Interviewer: The target is a non-canonical purine NTP pyrophosphatase from the Parcubacteria group: MKKLVFVTQNKYKLEDARRLLPEFEIAHVDFDVPEIQSLDPKDIIAHKLSYAYEKIGKPCFVMDSSLLLACLNGMPGPFIKWWFEKTVGEEKTCAIATFFGERGITWINMLGYFDGRDTHYLEETLNGTLPETPRGTDGYHWDTIFIPHGETETFAEMGFERKQQYAPTKKLFHRLRDIAI

The starting minibinder is: MDKEEKVFEAVVKDFNIKDEKVKKPLRKMIEFFGDKLSSDELYKLASLIALAFDEDIKSDPKTLKEIKKILKS

A model of the two together, with the target as the first chain:
């Protein structure tokens, strides 16, 4: 069984990786990555990957997510941890969309992979809308407030199996699998 | 000057915000959150909103570094 090293502080992403890449042994390394001076998802993932492989000295992959609100001209962007865990949260995010009269959101999910020789960068995006209030109980992070285009339910209402029909995370893991084989 | 006005003036001053296209959404967000957040939290949020709308802030590495530091404090 081929081994992949996932450098992440997010236990839910790690569980998703193991569940969605059953043909690999997913080893976990957890450390904090220093801030960079860019809001561009491509710059952020490149910095994160470079830091990770310099620290561990072997093949590894990283992920980074941004959530872009149309009503806030693309914010919180990459500041999702601070936004959801420390200040605004899911309920107020929905209320902001009501206040501005615009509910469009975009999830940008980046994956960086160092294969031991070269770096690979993958991007997947998903458009959706915010509900009026958080709904559902499954999943993690903004799953209660993300309704993918074409649906009426949040990811948290859909559950894992239906979520994977849209999820940028699954698409990135399968693209990683194709490179790592 | 009340909390909301103090925060607005501080953010405008600290980031040299001149454009009404930036000031308008900044005022709206400060008004929305004024009674829901502390002065410190409101300043941090307002700084992020300024970054979202001000192209000069987005393109200035020094200002980006300062905002990121503010968000972590």
């Amino acid at each position: 069984m081929k081994k992949l090293v996932f450098v992440t502080q997010n236990k839910y992403k790690l569980e998703d990786a193991r569940r969605l890449l059953p043909e690999f042994e997913i080893a976990h390394v957890d450390f904090d990555v220093p801030e960079i001076q860019s809001l561009d998802p491509k710059d952020i993932i490149a910095h994160k990957l470079s830091y990770a492989y310099e620290k561990i000295g072997k093949p590894c992959f990283v992920m980074d997510s941004s959530l872009l609100l149309a009503c806030l001209n693309g914010m919180p962007g990459p500041f999702i941890k601070w936004w959801f865990e420390k200040t605004v949260g899911e309920e107020k995010t929905c209320a902001i969309a009501t206040f501005f009269g615009e509910r469009g959101i975009t999830w940008i999910n980046m994956l960086g992979y160092f294969d031991g020789r070269d770096t690979h960068y993958l991007e997947e995006t998903l458009n959706g809308t915010l509900p009026e209030t958080p709904r559902g109980t499954d999943g993690y992070h903004w799953d209660t407030i993300f309704i993918p285009h074409g649906e009426t339910e949040t990811f948290a209402e859909m559950g894992f199996e239906r979520k994977q029909q849209y999820a940028p995370t699954k698409k990135l893991f399968h693209r990683l699998r194709d490179i790592a084989i | 000057m009340d909390k909301e006005e103090k925060v607005f003036e501080a953010v405008v001053k600290d980031f040299n915000i001149k454009d009404e296209k930036v000031k308008k959404p900044l005022r709206k967000m400060i008004e929305f959150f004024g009674d829901k957040l502390s002065s410190d939290e409101l300043y941090k949020l307002a700084s992020l909103i300024a970054l979202a709308f001000d192209e000069d802030i987005k393109s200035d590495p020094k200002t980006l570094k300062e905002i990121k530091k503010i968000l972590k404090s």

How does it sit?

Designer: Its second helix lies against target Ile96, Phe99 and Phe100, its third against Met75, Phe79, Trp82 and Trp83, and its fifth along the loop from Glu35 to Leu39. Every structure and binding effect here is computed, not measured.

Interviewer: Should I prioritize a binder with methionine 29 to glutamate, phenylalanine 32 to isoleucine, phenylalanine 33 to leucine and alanine 52 to valine?

Designer: No, predicted binding falls sharply. The original residues cover hydrophobic surface, including target Met75 and Ile96, and the variant has no reliable pose. Burying glutamate may be costly, but no mutation is isolated.

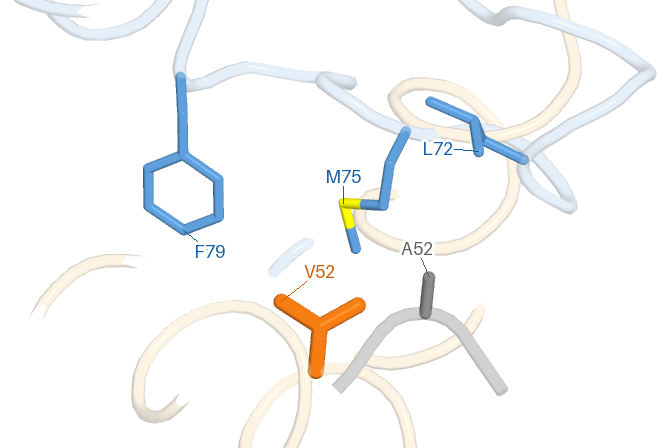
Alanine 52 to valine, overlaid on the earlier pose near Leu72, Met75 and Phe79, with the old side chain gray, the new orange and target residues blue. Each close-up shows one of several predicted models, with close polar atoms joined by dashes; the text counts only contacts that most of the models share.

Interviewer: How does proline 61 to lysine rank against the current lead, our starting design?

Designer: Below it in predicted binding. Proline only grazes target Gln37, so contacts don't explain why the placement becomes uncertain.

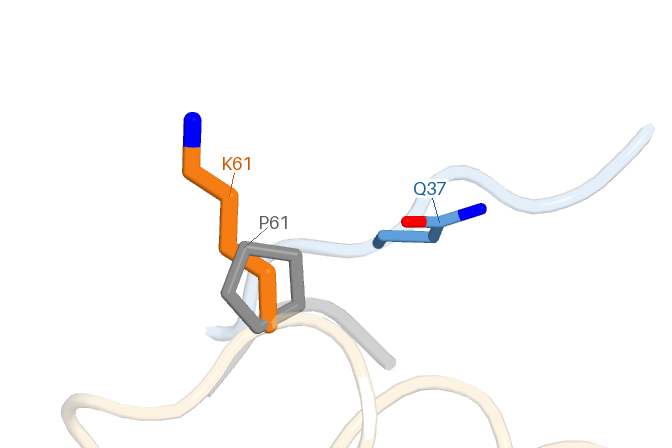
Proline 61 to lysine, beside target Gln37.

Interviewer: After leucine 45 to phenylalanine, does binding go down?

Designer: Yes, it is predicted to. Leucine rests on target Trp82 and Trp83, while the variant has no dependable pose. Perhaps the ring fits poorly among these particular neighbours.

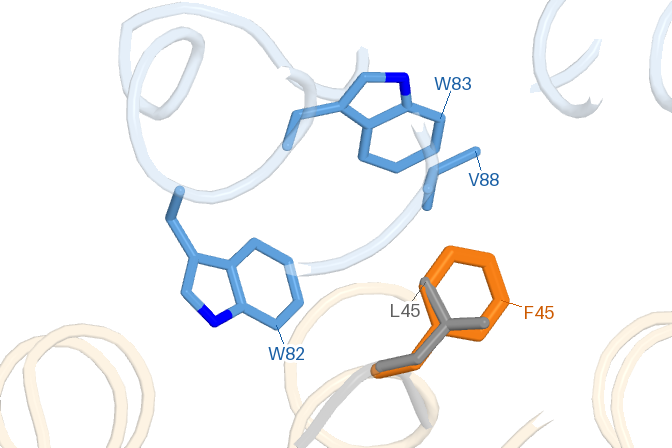
Leucine 45 to phenylalanine, with target Trp82, Trp83 and Val88.

Interviewer: Does phenylalanine 53 to leucine favour binding?

Designer: It strongly disfavours predicted binding. The ring lies against target Leu72 and Asn73, and with leucine no convincing pose emerges. The broad aromatic surface probably matters.

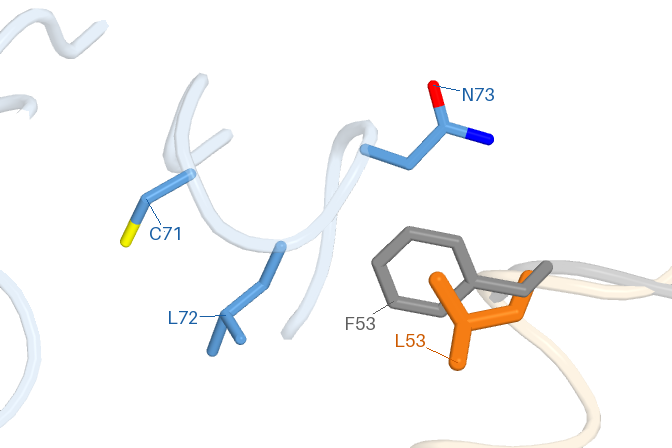
Phenylalanine 53 to leucine, overlaid on the earlier pose near target Cys71, Leu72 and Asn73.

Interviewer: Is lysine 36 to arginine with proline 61 to alanine worth making?

Designer: No, expected binding falls. The originals merely brush target Lys92 and Gln37, which hardly explains the uncertain pose. Both variants lacking binder Pro61 fare worse, so it might support the fold.

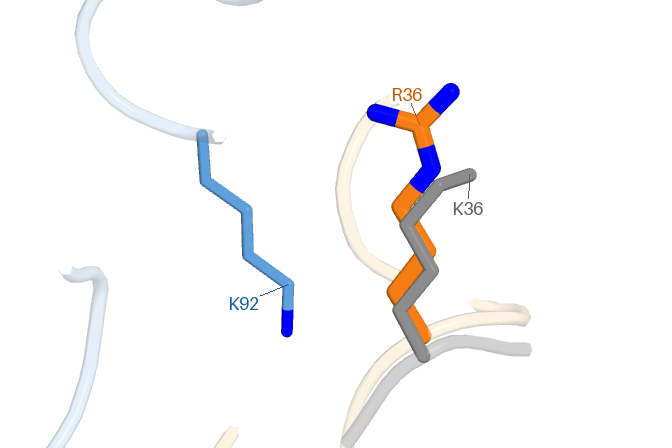
Lysine 36 to arginine, beside target Lys92.

Interviewer: Where does lysine 68 to leucine rank?

Designer: Far above the start in predicted binding, and it becomes the current lead. Lysine hydrogen-bonds to the backbone of target Ile36 and Ser38. Leucine gives that up, keeps Phe79 and settles against Gln37, Ser38 and Leu39. This patch seems to prefer a hydrophobic side chain, which avoids the cost of stripping water from a charge.

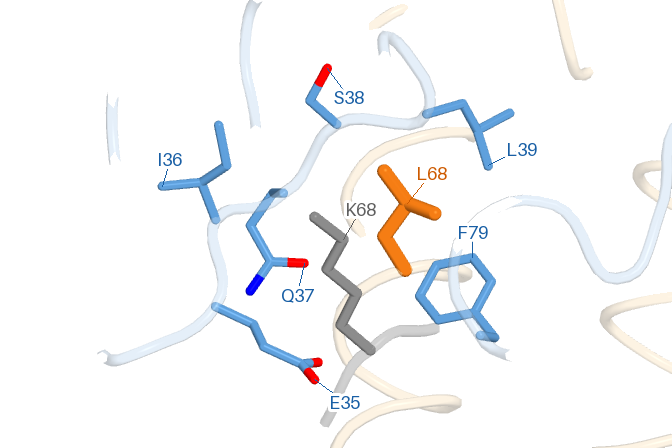
Lysine 68 to leucine, with target Glu35 through Leu39 and Phe79.

Interviewer: Does binding drop with lysine 44 to leucine plus leucine 45 to valine?

Designer: Yes, steeply in the prediction. Both positions still touch target Trp82, so the contacts explain little. Valine is shorter and less suited to helices, but either mutation could be responsible.

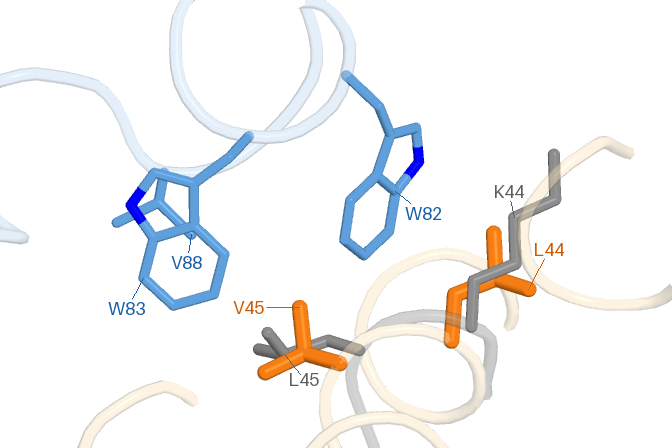
Leucine 45 to valine and lysine 44 to leucine, with target Trp82, Trp83 and Val88.

Interviewer: Comment on glutamate 41 to phenylalanine.

Designer: It heavily disfavours modelled binding. Glutamate skims target Trp82 and Lys86, whereas the ring finds no stable partner, and binder Lys44 loses Trp82. The negative charge may complement Lys86.

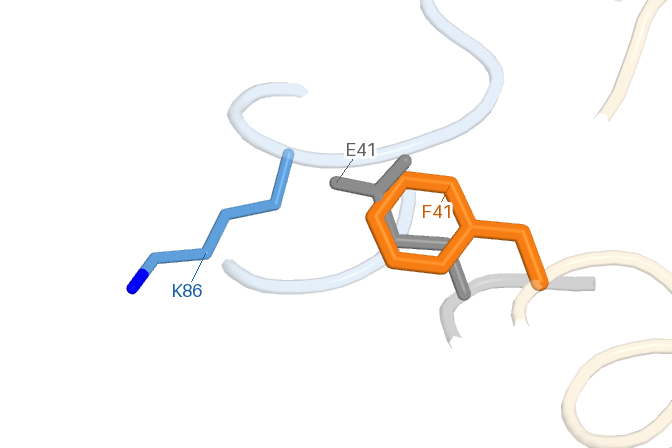
Glutamate 41 to phenylalanine, beside target Lys86.

Interviewer: Should I prioritize leucine 48 to valine?

Designer: No, predicted binding falls. Leucine reaches target Met75, Pro76, Trp82 and Trp83, while valine keeps only Met75 and Trp82. It probably leaves this hydrophobic pocket underfilled.

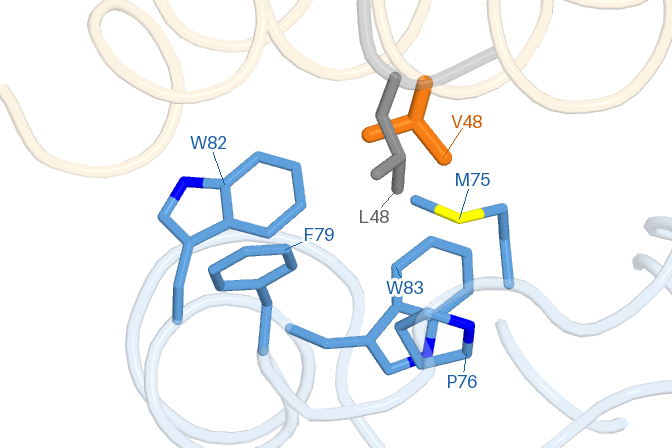
Leucine 48 to valine, with target Met75, Pro76, Phe79, Trp82 and Trp83.

Interviewer: How would you rank proline 25 to glutamine?

Designer: Far below the current lead in computed binding. Proline sits against target Phe100, which glutamine scarcely reaches. A compact nonpolar ring likely suits that aromatic surface better than a flexible amide.

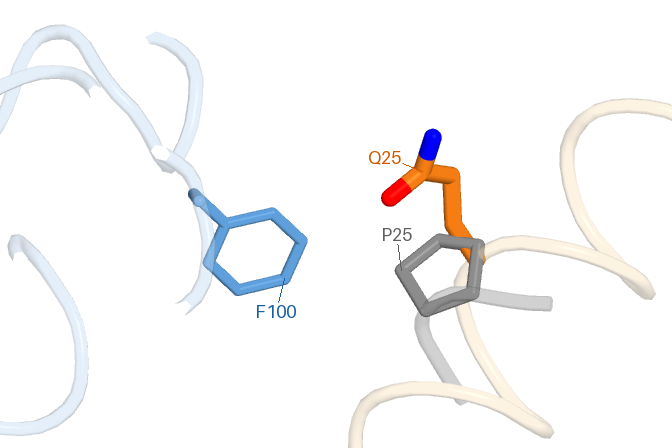
Proline 25 to glutamine, beside target Phe100.

Interviewer: With phenylalanine 32 to leucine and lysine 72 to phenylalanine, does binding go down?

Designer: Yes, as modelled. Position 32 lets go of target Ala95 and Ile96. The new ring at 72 extends from target Glu35 to Ile36, Gln37 and Phe79, but binder Leu68 loses Phe79. It may displace useful packing, and it removes a positive charge beside Glu35.

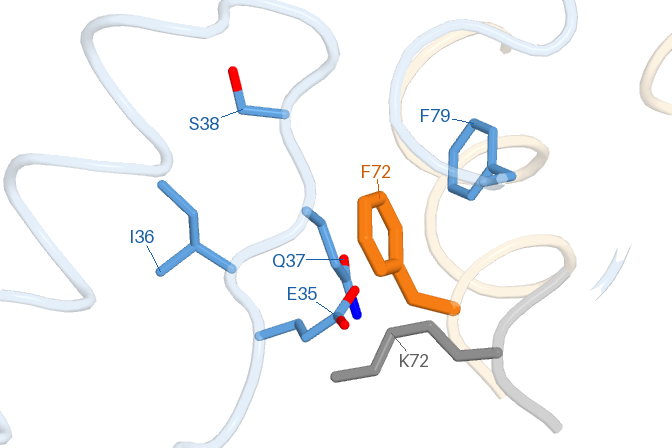
Lysine 72 to phenylalanine, with target Glu35 through Ser38 and Phe79.

Interviewer: What about methionine 29 to leucine, phenylalanine 33 to leucine, leucine 48 to phenylalanine and lysine 58 to arginine?

Designer: Together they favour predicted binding and become the current lead. Phe48 keeps leucine's partners and adds target Leu39 and Phe79, plausibly filling the pocket better. Leu29 adds target Phe100, Leu33 loses Val88 but makes a backbone hydrogen bond to Lys92, and Arg58 just grazes Met75. The credit belongs to the group.

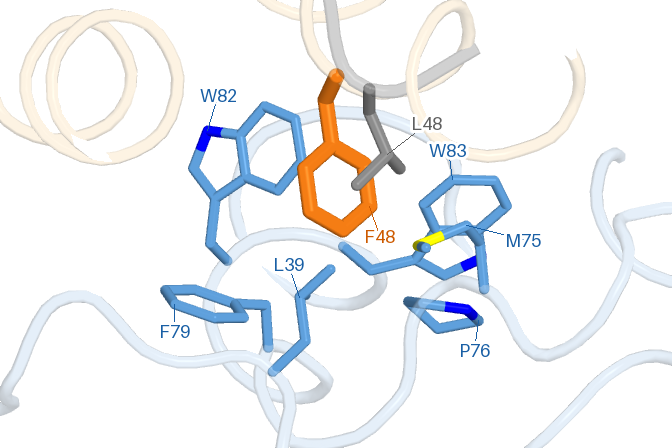
Leucine 48 to phenylalanine, with target Leu39, Met75, Pro76, Phe79, Trp82 and Trp83.

Interviewer: Should I make lysine 36 to methionine, leucine 45 to alanine, phenylalanine 48 to alanine and leucine 51 to tyrosine together?

Designer: No, expected binding falls sharply, and no trustworthy pose remains. The alanines remove side chains that cover target Trp82 and Trp83, probably hollowing the interface, though the changes beside Lys92 and Met75 could contribute.

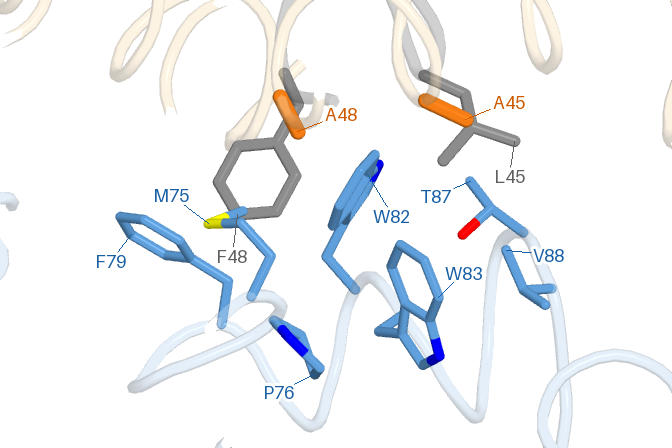
Phenylalanine 48 and leucine 45 to alanine, near target Met75, Phe79, Trp82, Trp83 and Val88.

Interviewer: Where does leucine 45 to phenylalanine with leucine 71 to methionine rank?

Designer: Above the current lead in predicted binding, so both carry forward. Phe45 leaves target Trp82 but keeps Trp83 and Val88, and Met71 retains Phe79 and Trp82. Binder Phe32 also gains packing and a backbone hydrogen bond with target Lys92. Phe45 alone fares worse in the starting design, so either its surroundings now suit it or methionine supplies the gain.

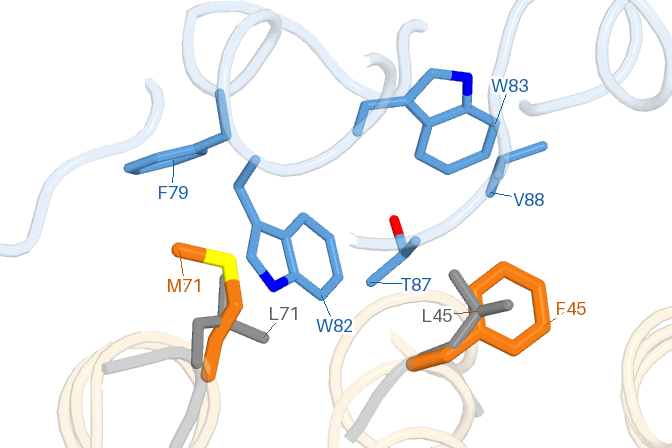
Leucine 45 to phenylalanine and leucine 71 to methionine, with target Phe79, Trp82, Trp83, Thr87 and Val88.

Interviewer: Does binding fall after proline 25 to alanine, phenylalanine 45 to serine, leucine 64 to tryptophan and lysine 69 to phenylalanine?

Designer: Yes, a large drop is predicted. Ala25 loses target Phe100, Ser45 loses Trp83, and Phe69 finds no lasting partner. Trp64 adds target Gln37 and Phe79, apparently too little to offset the losses.

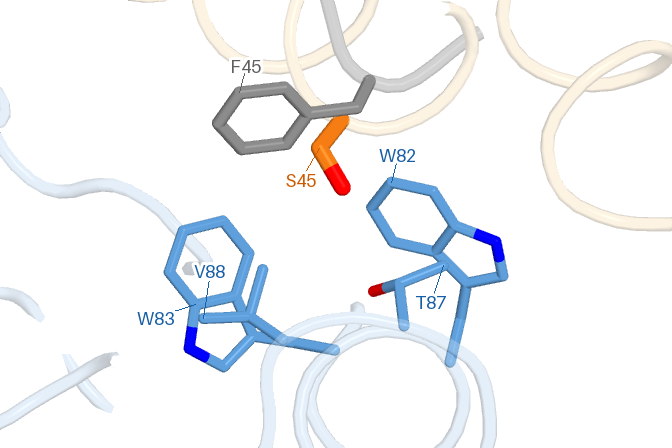
Phenylalanine 45 to serine, with target Trp82, Trp83, Thr87 and Val88.

Interviewer: Does phenylalanine 32 to leucine with phenylalanine 48 to valine favour binding?

Designer: It strongly disfavours computed binding. Leu32 keeps its backbone bond to target Lys92 but stops packing there, and Val48 gives up Pro76, Phe79 and Trp83. That echoes the earlier valine, again suggesting an underfilled pocket.

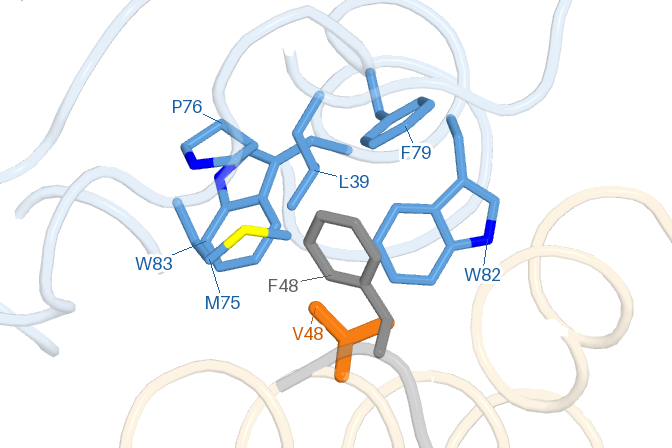
Phenylalanine 48 to valine, with target Leu39, Met75, Pro76, Phe79, Trp82 and Trp83.

Interviewer: Should I prioritize leucine 37 to methionine?

Designer: No, predicted binding falls. This loop leucine rests on target Thr87, which methionine only brushes, and binder Phe32 loses Lys92. The branched side chain may steady the end of the second helix.

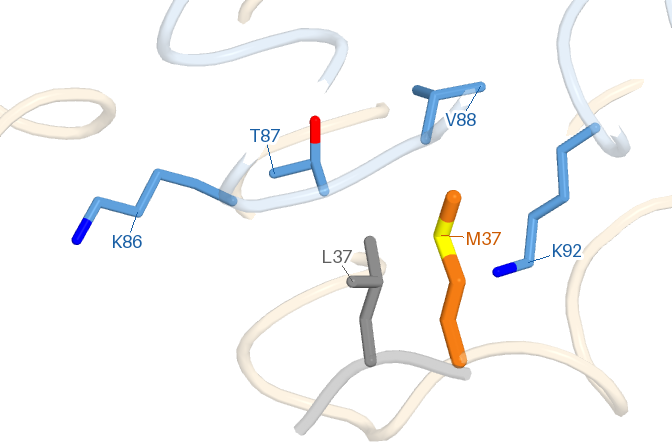
Leucine 37 to methionine, with target Lys86, Thr87, Val88 and Lys92.

Interviewer: How does isoleucine 49 to alanine with leucine 68 to valine rank?

Designer: Below the current lead in modelled binding. Ala49 loses target Leu72 and Trp83, and Val68 loses Ser38. Shortening either side chain could loosen the fit.

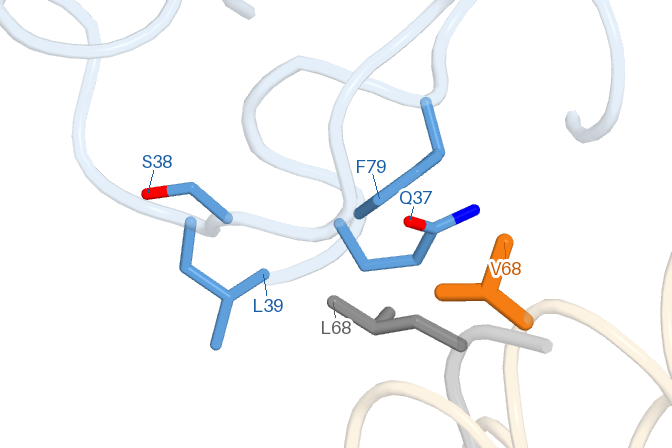
Leucine 68 to valine, with target Gln37, Ser38, Leu39 and Phe79.

Interviewer: Which design is best overall?

Designer: The one carrying Leu29, Leu33, Phe45, Phe48, Arg58, Leu68 and Met71. It has a confidently modelled interface and far better predicted binding than the start: MDKEEKVFEAVVKDFNIKDEKVKKPLRKLIEFLGDKLSSDELYKFASFIALAFDEDIRSDPKTLKEILKIMKS

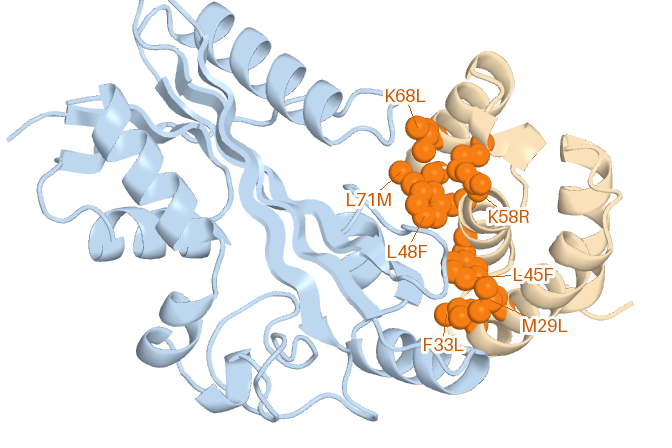
The final complex, with the target pale blue, the binder pale orange and side chains that differ from the start as orange spheres.

Interviewer: What does this target want from a binder?

Designer: The predictions favour well-fitted hydrophobic side chains. The clearest gain is leucine at binder position 68, against target Gln37, Ser38 and Phe79. They also favour a large residue at 48 among target Met75, Phe79, Trp82 and Trp83, supported by bulky nonpolar residues at 45, 49 and 71. Binder Pro25, Leu29, Phe32 and Phe53 cover the patch around target Leu72, Ile96 and Phe100, while Leu37 meets Thr87.

They disfavour shrinking those side chains, placing polar residues against the aromatic surfaces, or replacing binder Pro61. Extra rings at the rim, as at binder 41 and 72, appear only in weaker predicted binders, so the original charges look worth keeping there.